Substitutions in a minibinder against SsrA-binding protein

The target, SsrA-binding protein: MSIIDNRKASHDYFIEDRYEAGLVLQGWEVKSIRAGRVQLKESYVIVRDGELFLLGMHVSPLPTASTHIHPDAMRTRKLLLKAEEIHKLIGKVEQRGFTLVPLNLHYKNGRVKLDFALGRGKKLYDKRDTSREKDWLRERERVMKHDTRRRSD

The starting binder, 69 residues long: DDLLEMQRLILIFQLLASYRDDEDLERAFRLFLRVRRAPKGSRERRRLRREYDRLMRRVRRQVRRKLAQ

In silico complex, binder last:
Amino acid sequence: MSIIDNRKASHDYFIEDRYEAGLVLQGWEVKSIRAGRVQLKESYVIVRDGELFLLGMHVSPLPTASTHIHPDAMRTRKLLLKAEEIHKLIGKVEQRGFTLVPLNLHYKNGRVKLDFALGRGKKLYDKRDTSREKDWLRERERVMKHDTRRRSD
Amino acid sequence: DDLLEMQRLILIFQLLASYRDDEDLERAFRLFLRVRRAPKGSRERRRLRREYDRLMRRVRRQVRRKLAQ
């Protein structure tokens, strides 16, 4: 049963292999998601310390969450996948030009699940006269340029 | 704002995530999203942008040091 779709994903990215993951959620987050107080747009999956995490998902606390605890609506949430699937995904992401793009949240057997995919940015794809190594070097150089200032300004 | 800039930024975040300073990167990502969601021309957006720029300068220095090793 669908909860929310990230409709911009297929608009902005060429979508390739799809994967399904569980999420590590706090109790208040589960309640908020069941009430539809979740936004998936502008979120992304990243590799961190050999695990997968969902960044940028916004979960708004219910008004009845009036404890002295201040929930973090933009908390980074760990994804649950088999270790072998994580390993394969890490290898594919290292091929530069792949982004792990959330597609939707849905229920499976009463549990919240995330569908996500390997995606290639359509704007970056349009500029793909560059090789994988060339793309890496370009991004590395862009990071380095911010330390070089023009003297007159 | 631009789709190209967003797609490049996400690749930069993925590249940087291969290094050990993940908390600064996460904070930078959250600041970037807050900047994008703040009203254009607002005082809040300009304040958030300055904070984001400071943090990204720190993150880039850390990455450059690792790449030089």

The binder has three helices. Helix 1 lies against target residues including Y44, V93, K123 and L124, and its Q7 hydrogen-bonds to the target backbone. Helix 2 sets F29 against the target's Y44 and L55, with salt bridges on either side, while helix 3 touches only near its end. All structures and binding effects here are computed predictions, not measurements. Each mutant is made from and compared with the parent, the best design so far.

Does R to S at position 20 improve binding? Yes, it is predicted to, and this mutant becomes the parent. The loop arginine has no steady target contact, whereas the serine's backbone hydrogen-bonds to target R48. The pose also shifts, moving binder L15 from target W136 to V143 and M144, so the new bond may be only part of the reason.

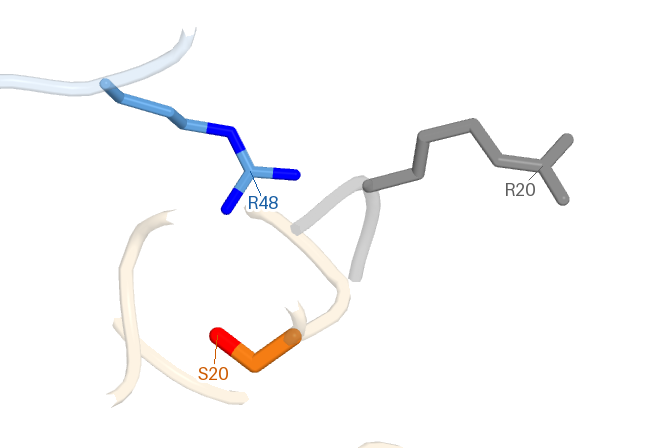
R to S at position 20 near target R48, with the old side chain gray, the new one orange and the target blue. Throughout, dashed lines are the polar contacts of just the one model drawn; the text follows the consensus of the predictions, so the two can differ.

Does E to W at position 26 impair binding? Yes, predicted binding is impaired. On helix 2, glutamate hydrogen-bonds to target T76; tryptophan instead rests against I46, V47, R48 and L55. The added packing apparently cannot make up for the lost hydrogen bonds.

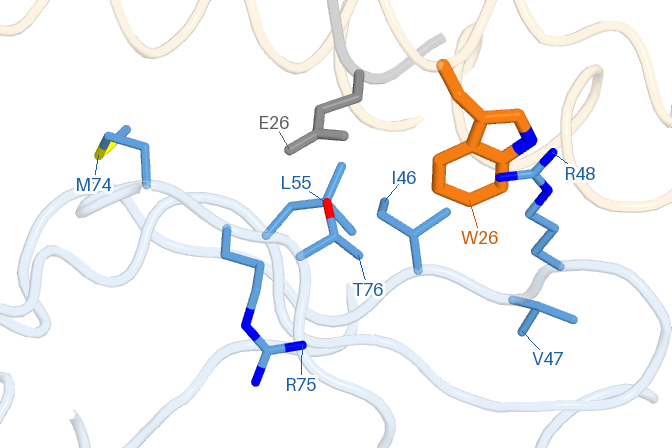
E to W at position 26, with target I46, R48, L55 and T76.

What is the expected effect of L to P at position 33? It is expected to diminish binding greatly. Leucine packs against target E42, which proline only grazes. Proline also lacks the backbone hydrogen that a helix needs, so it probably disturbs helix 2.

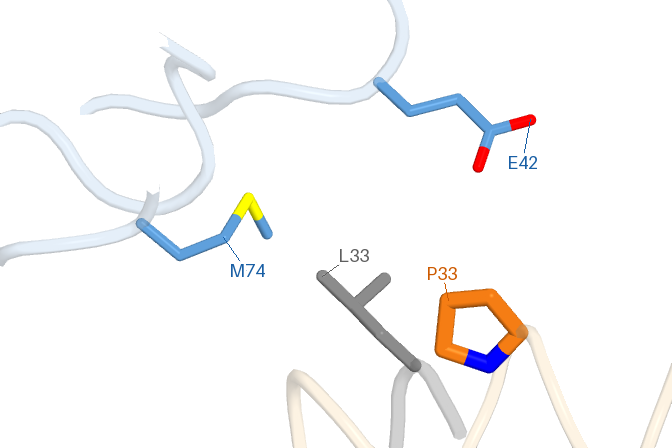
L to P at position 33, with target E42 and M74.

Does F to V at position 29 help or harm? It harms predicted binding severely. The ring on helix 2 spans target Y44, L55 and G56, but valine reaches only L55, probably leaving this patch underfilled. The salt bridge from binder R37 to target E42 also goes.

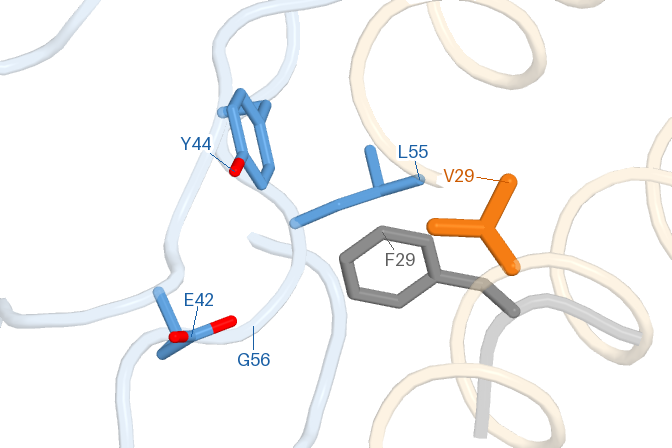
F to V at position 29, with target E42, Y44, L55 and G56.

Is E to G at position 5 an upgrade over the parent? No, it is a large predicted downgrade. Glutamate sits near the like-charged target D153, and glycine makes no steady contact, so contacts do not explain the loss. Flexible glycine may destabilize helix 1.

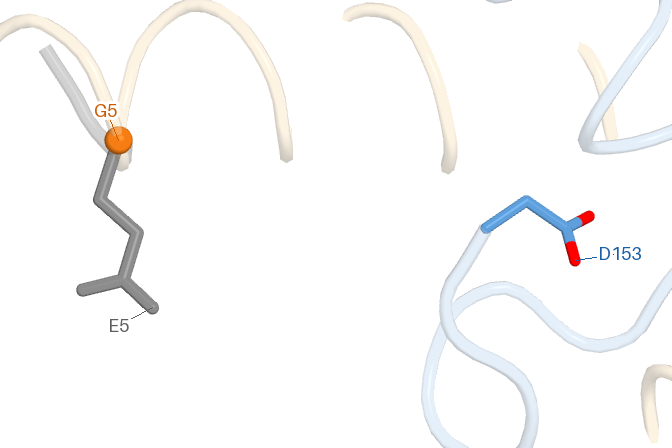
E to G at position 5, with target D153.

Does D to A at position 22 improve binding? Yes, modelled binding improves, and the substitution is carried forward. Aspartate forms a salt bridge with target R48, while alanine simply packs against it. Alanine's preference for helices may steady helix 2 enough to outweigh the lost charge pair.

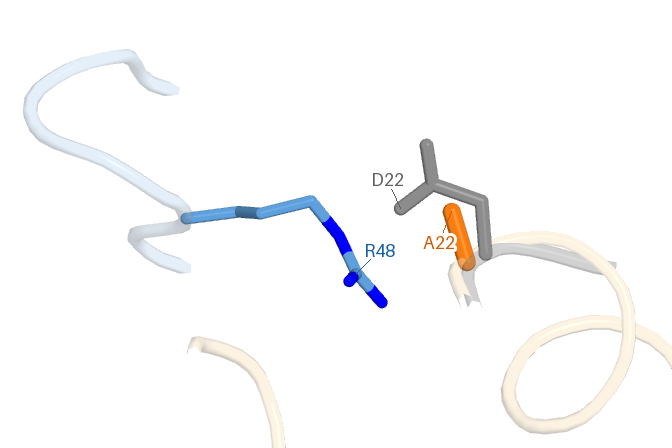
D to A at position 22, with target R48.

Does Y to F at position 52 impair binding? No, predicted binding is left intact, and the parent stays. Neither ring makes lasting contact with the target from helix 3, so the hydroxyl seems dispensable.

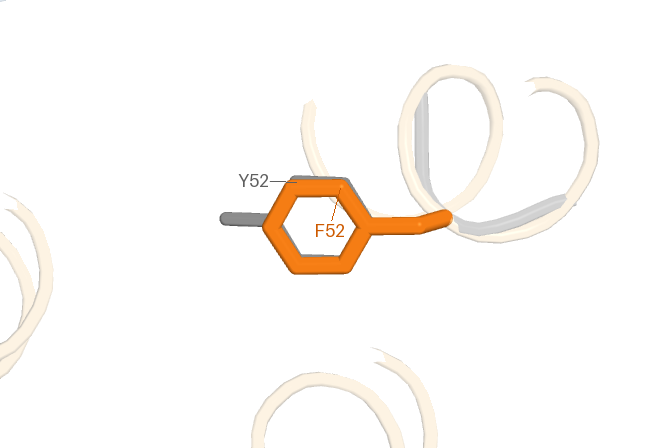
Y to F at position 52, with no target residue close enough to draw.

What should R to F at position 36 do to binding? It is expected to have essentially no effect, and it is not kept here. Arginine on helix 2 pairs with target E42, whereas phenylalanine finds no steady partner. That salt bridge appears to contribute little.

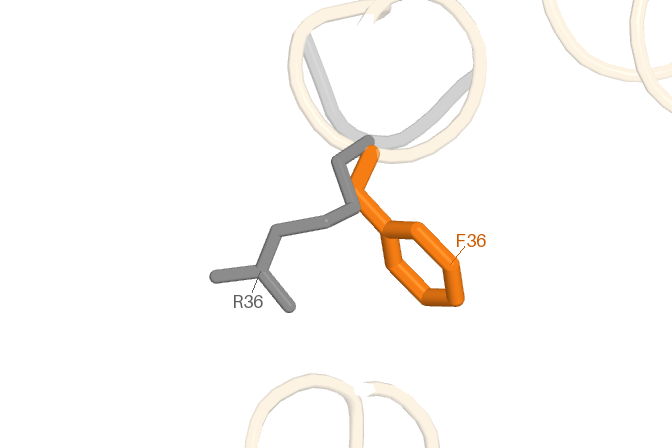
R to F at position 36, with the old binder laid onto the new pose.

Do L to Y at position 16, F to M at position 32 and R to F at position 36 together help or harm? They help predicted binding, and all three enter the parent. On helix 1, Y16 reaches target E139, which leucine did not, and binder L15 and Y19 gain contact with target V143. Position 32 stays off the target, and position 36 again loses its salt bridge. The added packing is a plausible cause, but no single substitution can take the credit.

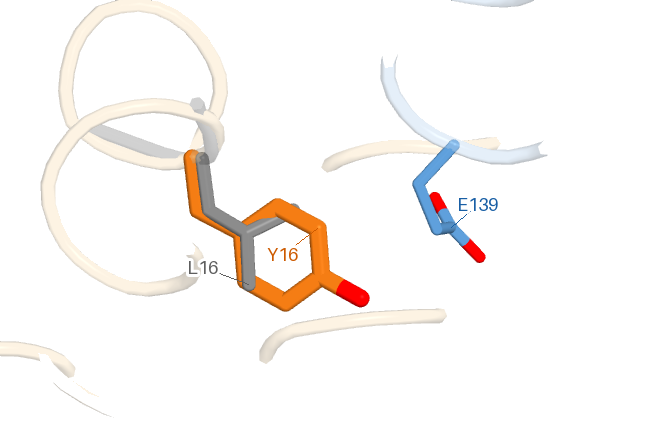
L to Y at position 16, with target E139.

Is R to N at position 30 an upgrade? No, it is predicted to be a sideways move. Asparagine loses the salt bridge to target D72 but still packs against M74 and hydrogen-bonds to its backbone. Those shared contacts may be what matters at this helix 2 position.

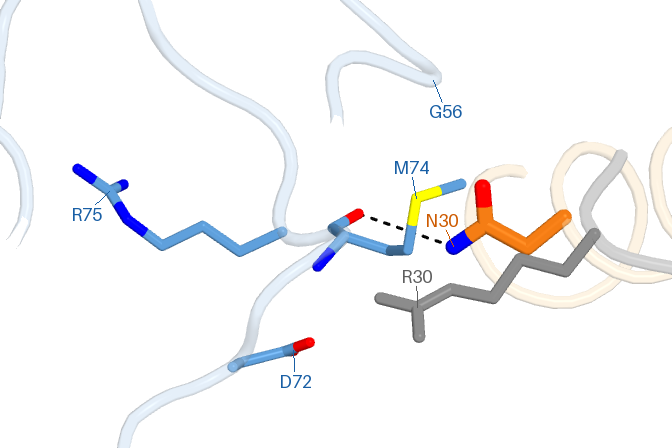
R to N at position 30, with target D72 and M74.

Does I to M at position 10 improve binding? No, the computed effect is roughly neutral. Both side chains lie against target Y44, suggesting that either hydrophobic shape serves this part of helix 1.

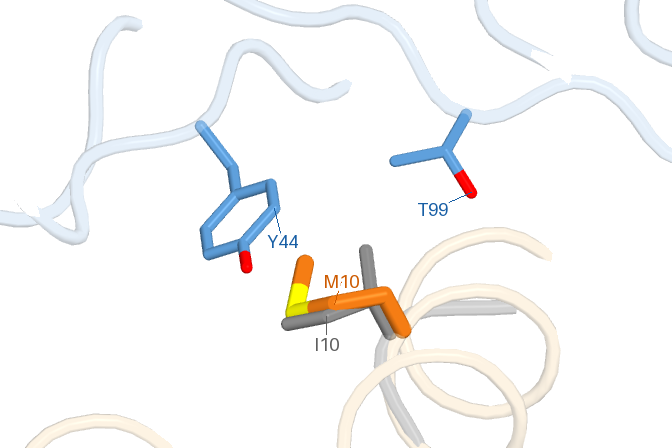
I to M at position 10, with target Y44 and T99.

Does R to L at position 8 impair binding? No, modelled binding is about the same. Leucine on helix 1 keeps the contact with target L124, removes a positive charge near R132, and touches R132 and E133. Binder E5 also gains a salt bridge to target R132. The contacts do not explain why no benefit follows.

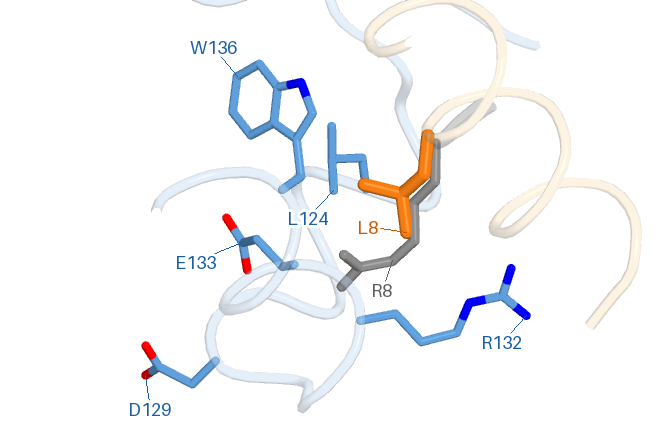
R to L at position 8, with target L124, R132 and E133.

What is the expected effect of combining L to Y at position 4, Q to R at position 14 and S to G at position 18? Binding is expected to fall sharply. In the parent, L4 packs against target K123, L124 and K127, while binder Q14 and S18 hydrogen-bond to the target backbone at V47 and D49, respectively. The mutant cannot be placed reliably on the target, so its contacts are unknown, and the blame cannot be divided among the three.

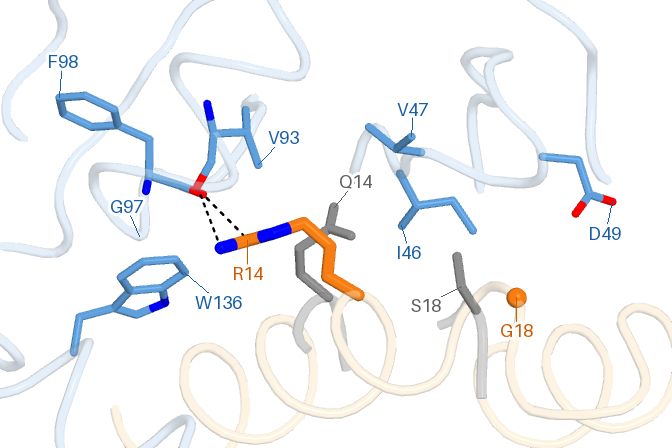
Q to R at position 14 and S to G at position 18, with target I46, V47, D49 and V93.

Does R to P at position 43 help or harm? Neither, according to the prediction. Both residues lack steady target contacts. Proline may be tolerated because this spot lies early in helix 3, away from the interface.

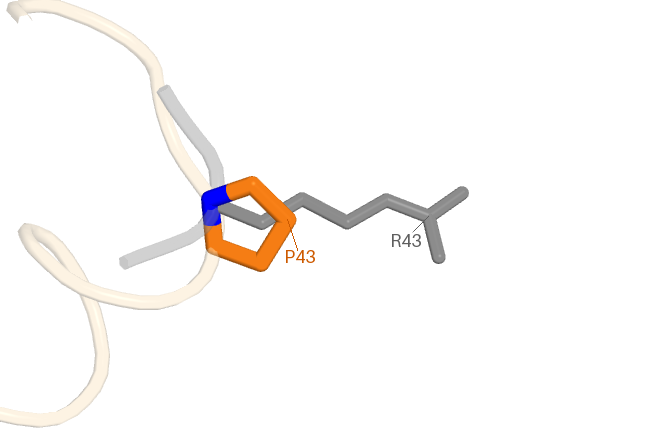
R to P at position 43, with no target residue near enough to show.

Is the combination of M to F at position 6, L to A at position 9 and L to P at position 33 an upgrade? No, it is a predicted downgrade. Phenylalanine on helix 1 meets target Y44 more fully than methionine, position 9 stays out of contact, and proline again nearly loses target E42. Proline is the likely culprit given its effect alone, though the other two are not tested separately.

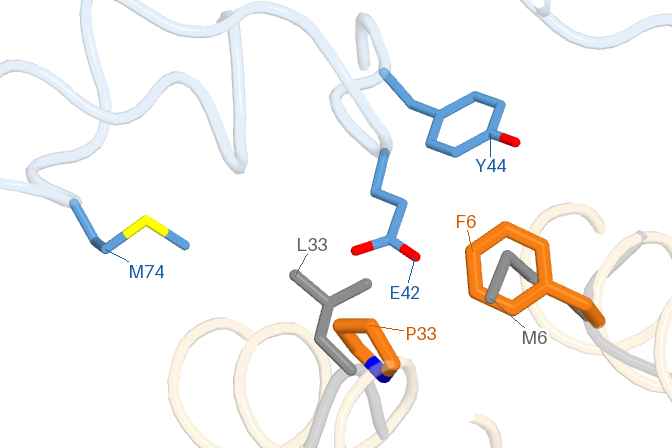
M to F at position 6 and L to P at position 33, with target E42, Y44 and M74.

Does Q to Y at position 14 improve binding? No, it makes predicted binding worse. Tyrosine keeps contact with target I46 and V93 and adds L100, but gives up glutamine's packing and backbone hydrogen bond at V47. This helix 1 position seems to need that bond more than extra bulk.

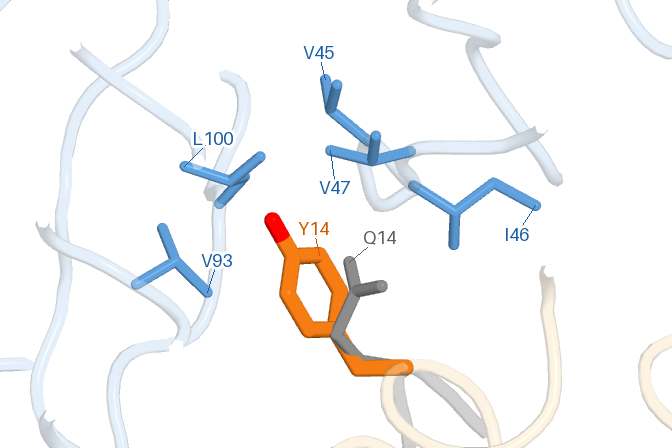
Q to Y at position 14, with target I46, V47, V93 and L100.

Does L to E at position 3 impair binding? No, computed binding is left intact. Both residues pack against target D12 and K123 from the start of helix 1. Glutamate adds a salt bridge to target K8 but brings its charge near D12, and the two effects may cancel.

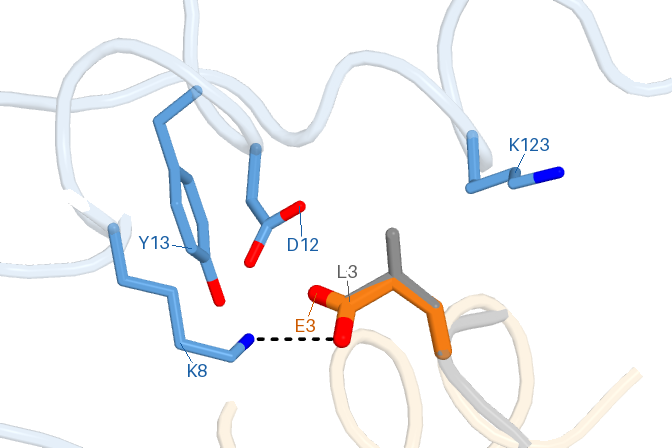
L to E at position 3, with target K8, D12 and K123.

What is expected of A to E at position 17? It is expected to diminish binding greatly. Alanine on helix 1 rests against target R48; glutamate adds a salt bridge there and touches I46. However, binder S18 and E26 lose their hydrogen bonds to the target backbone at D49 and T76. The larger side chain probably disturbs a close fit.

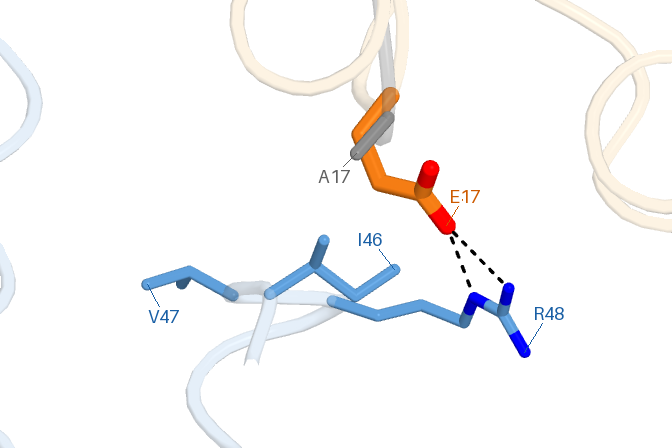
A to E at position 17, with target I46, V47 and R48.

Does L to I at position 15 help or harm? Neither, really, in the prediction. Leucine touches target E139, R140 and V143, while isoleucine touches W136 and R140. This target helix seems to accept either arrangement.

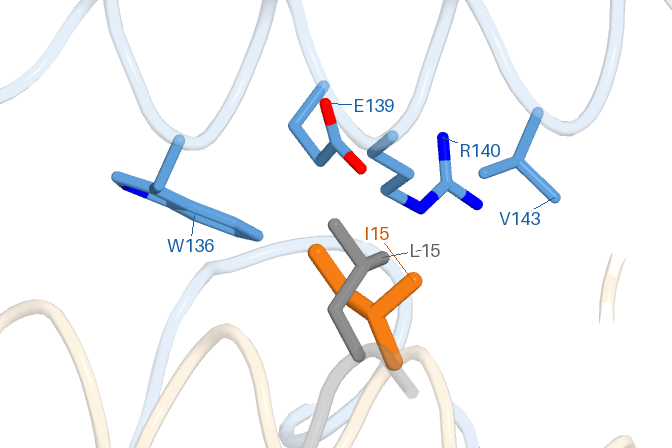
L to I at position 15, with target W136, E139, R140 and V143.

The best design overall carries R to S at position 20, D to A at position 22, L to Y at position 16, F to M at position 32 and R to F at position 36. It is predicted to bind far better than the start.

Its sequence: DDLLEMQRLILIFQLYASYSDAEDLERAFRLMLRVFRAPKGSRERRRLRREYDRLMRRVRRQVRRKLAQ

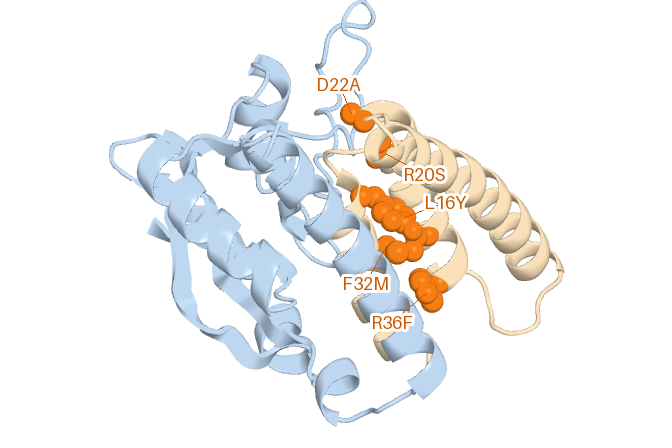
The final complex, with the target pale blue, the binder pale orange and the side chains that differ from the start as orange spheres.

The predictions favor a binder with a large aromatic side chain at position 29 against target Y44 and L55, glutamine at 14 bonding to target V47, and glutamate at 26 bonding to target T76. Near target R48 they favor small residues, the binder's A17, S20 and A22, over charged ones. Hydrophobic side chains suit positions 10 and 15, with some freedom of shape, and packing from Y16 onto target E139 may help. Binder L4, Q7 and L11 meet the region around target L124 in both the starting and final designs, although none is tested alone.

Binder positions 3, 8, 30, 36, 43 and 52 tolerate the substitutions tried. The predictions disfavor glycine at 5 and proline at 33, both in helices that meet the target, and they disfavor extra bulk or a new salt bridge that costs hydrogen bonds to the target backbone.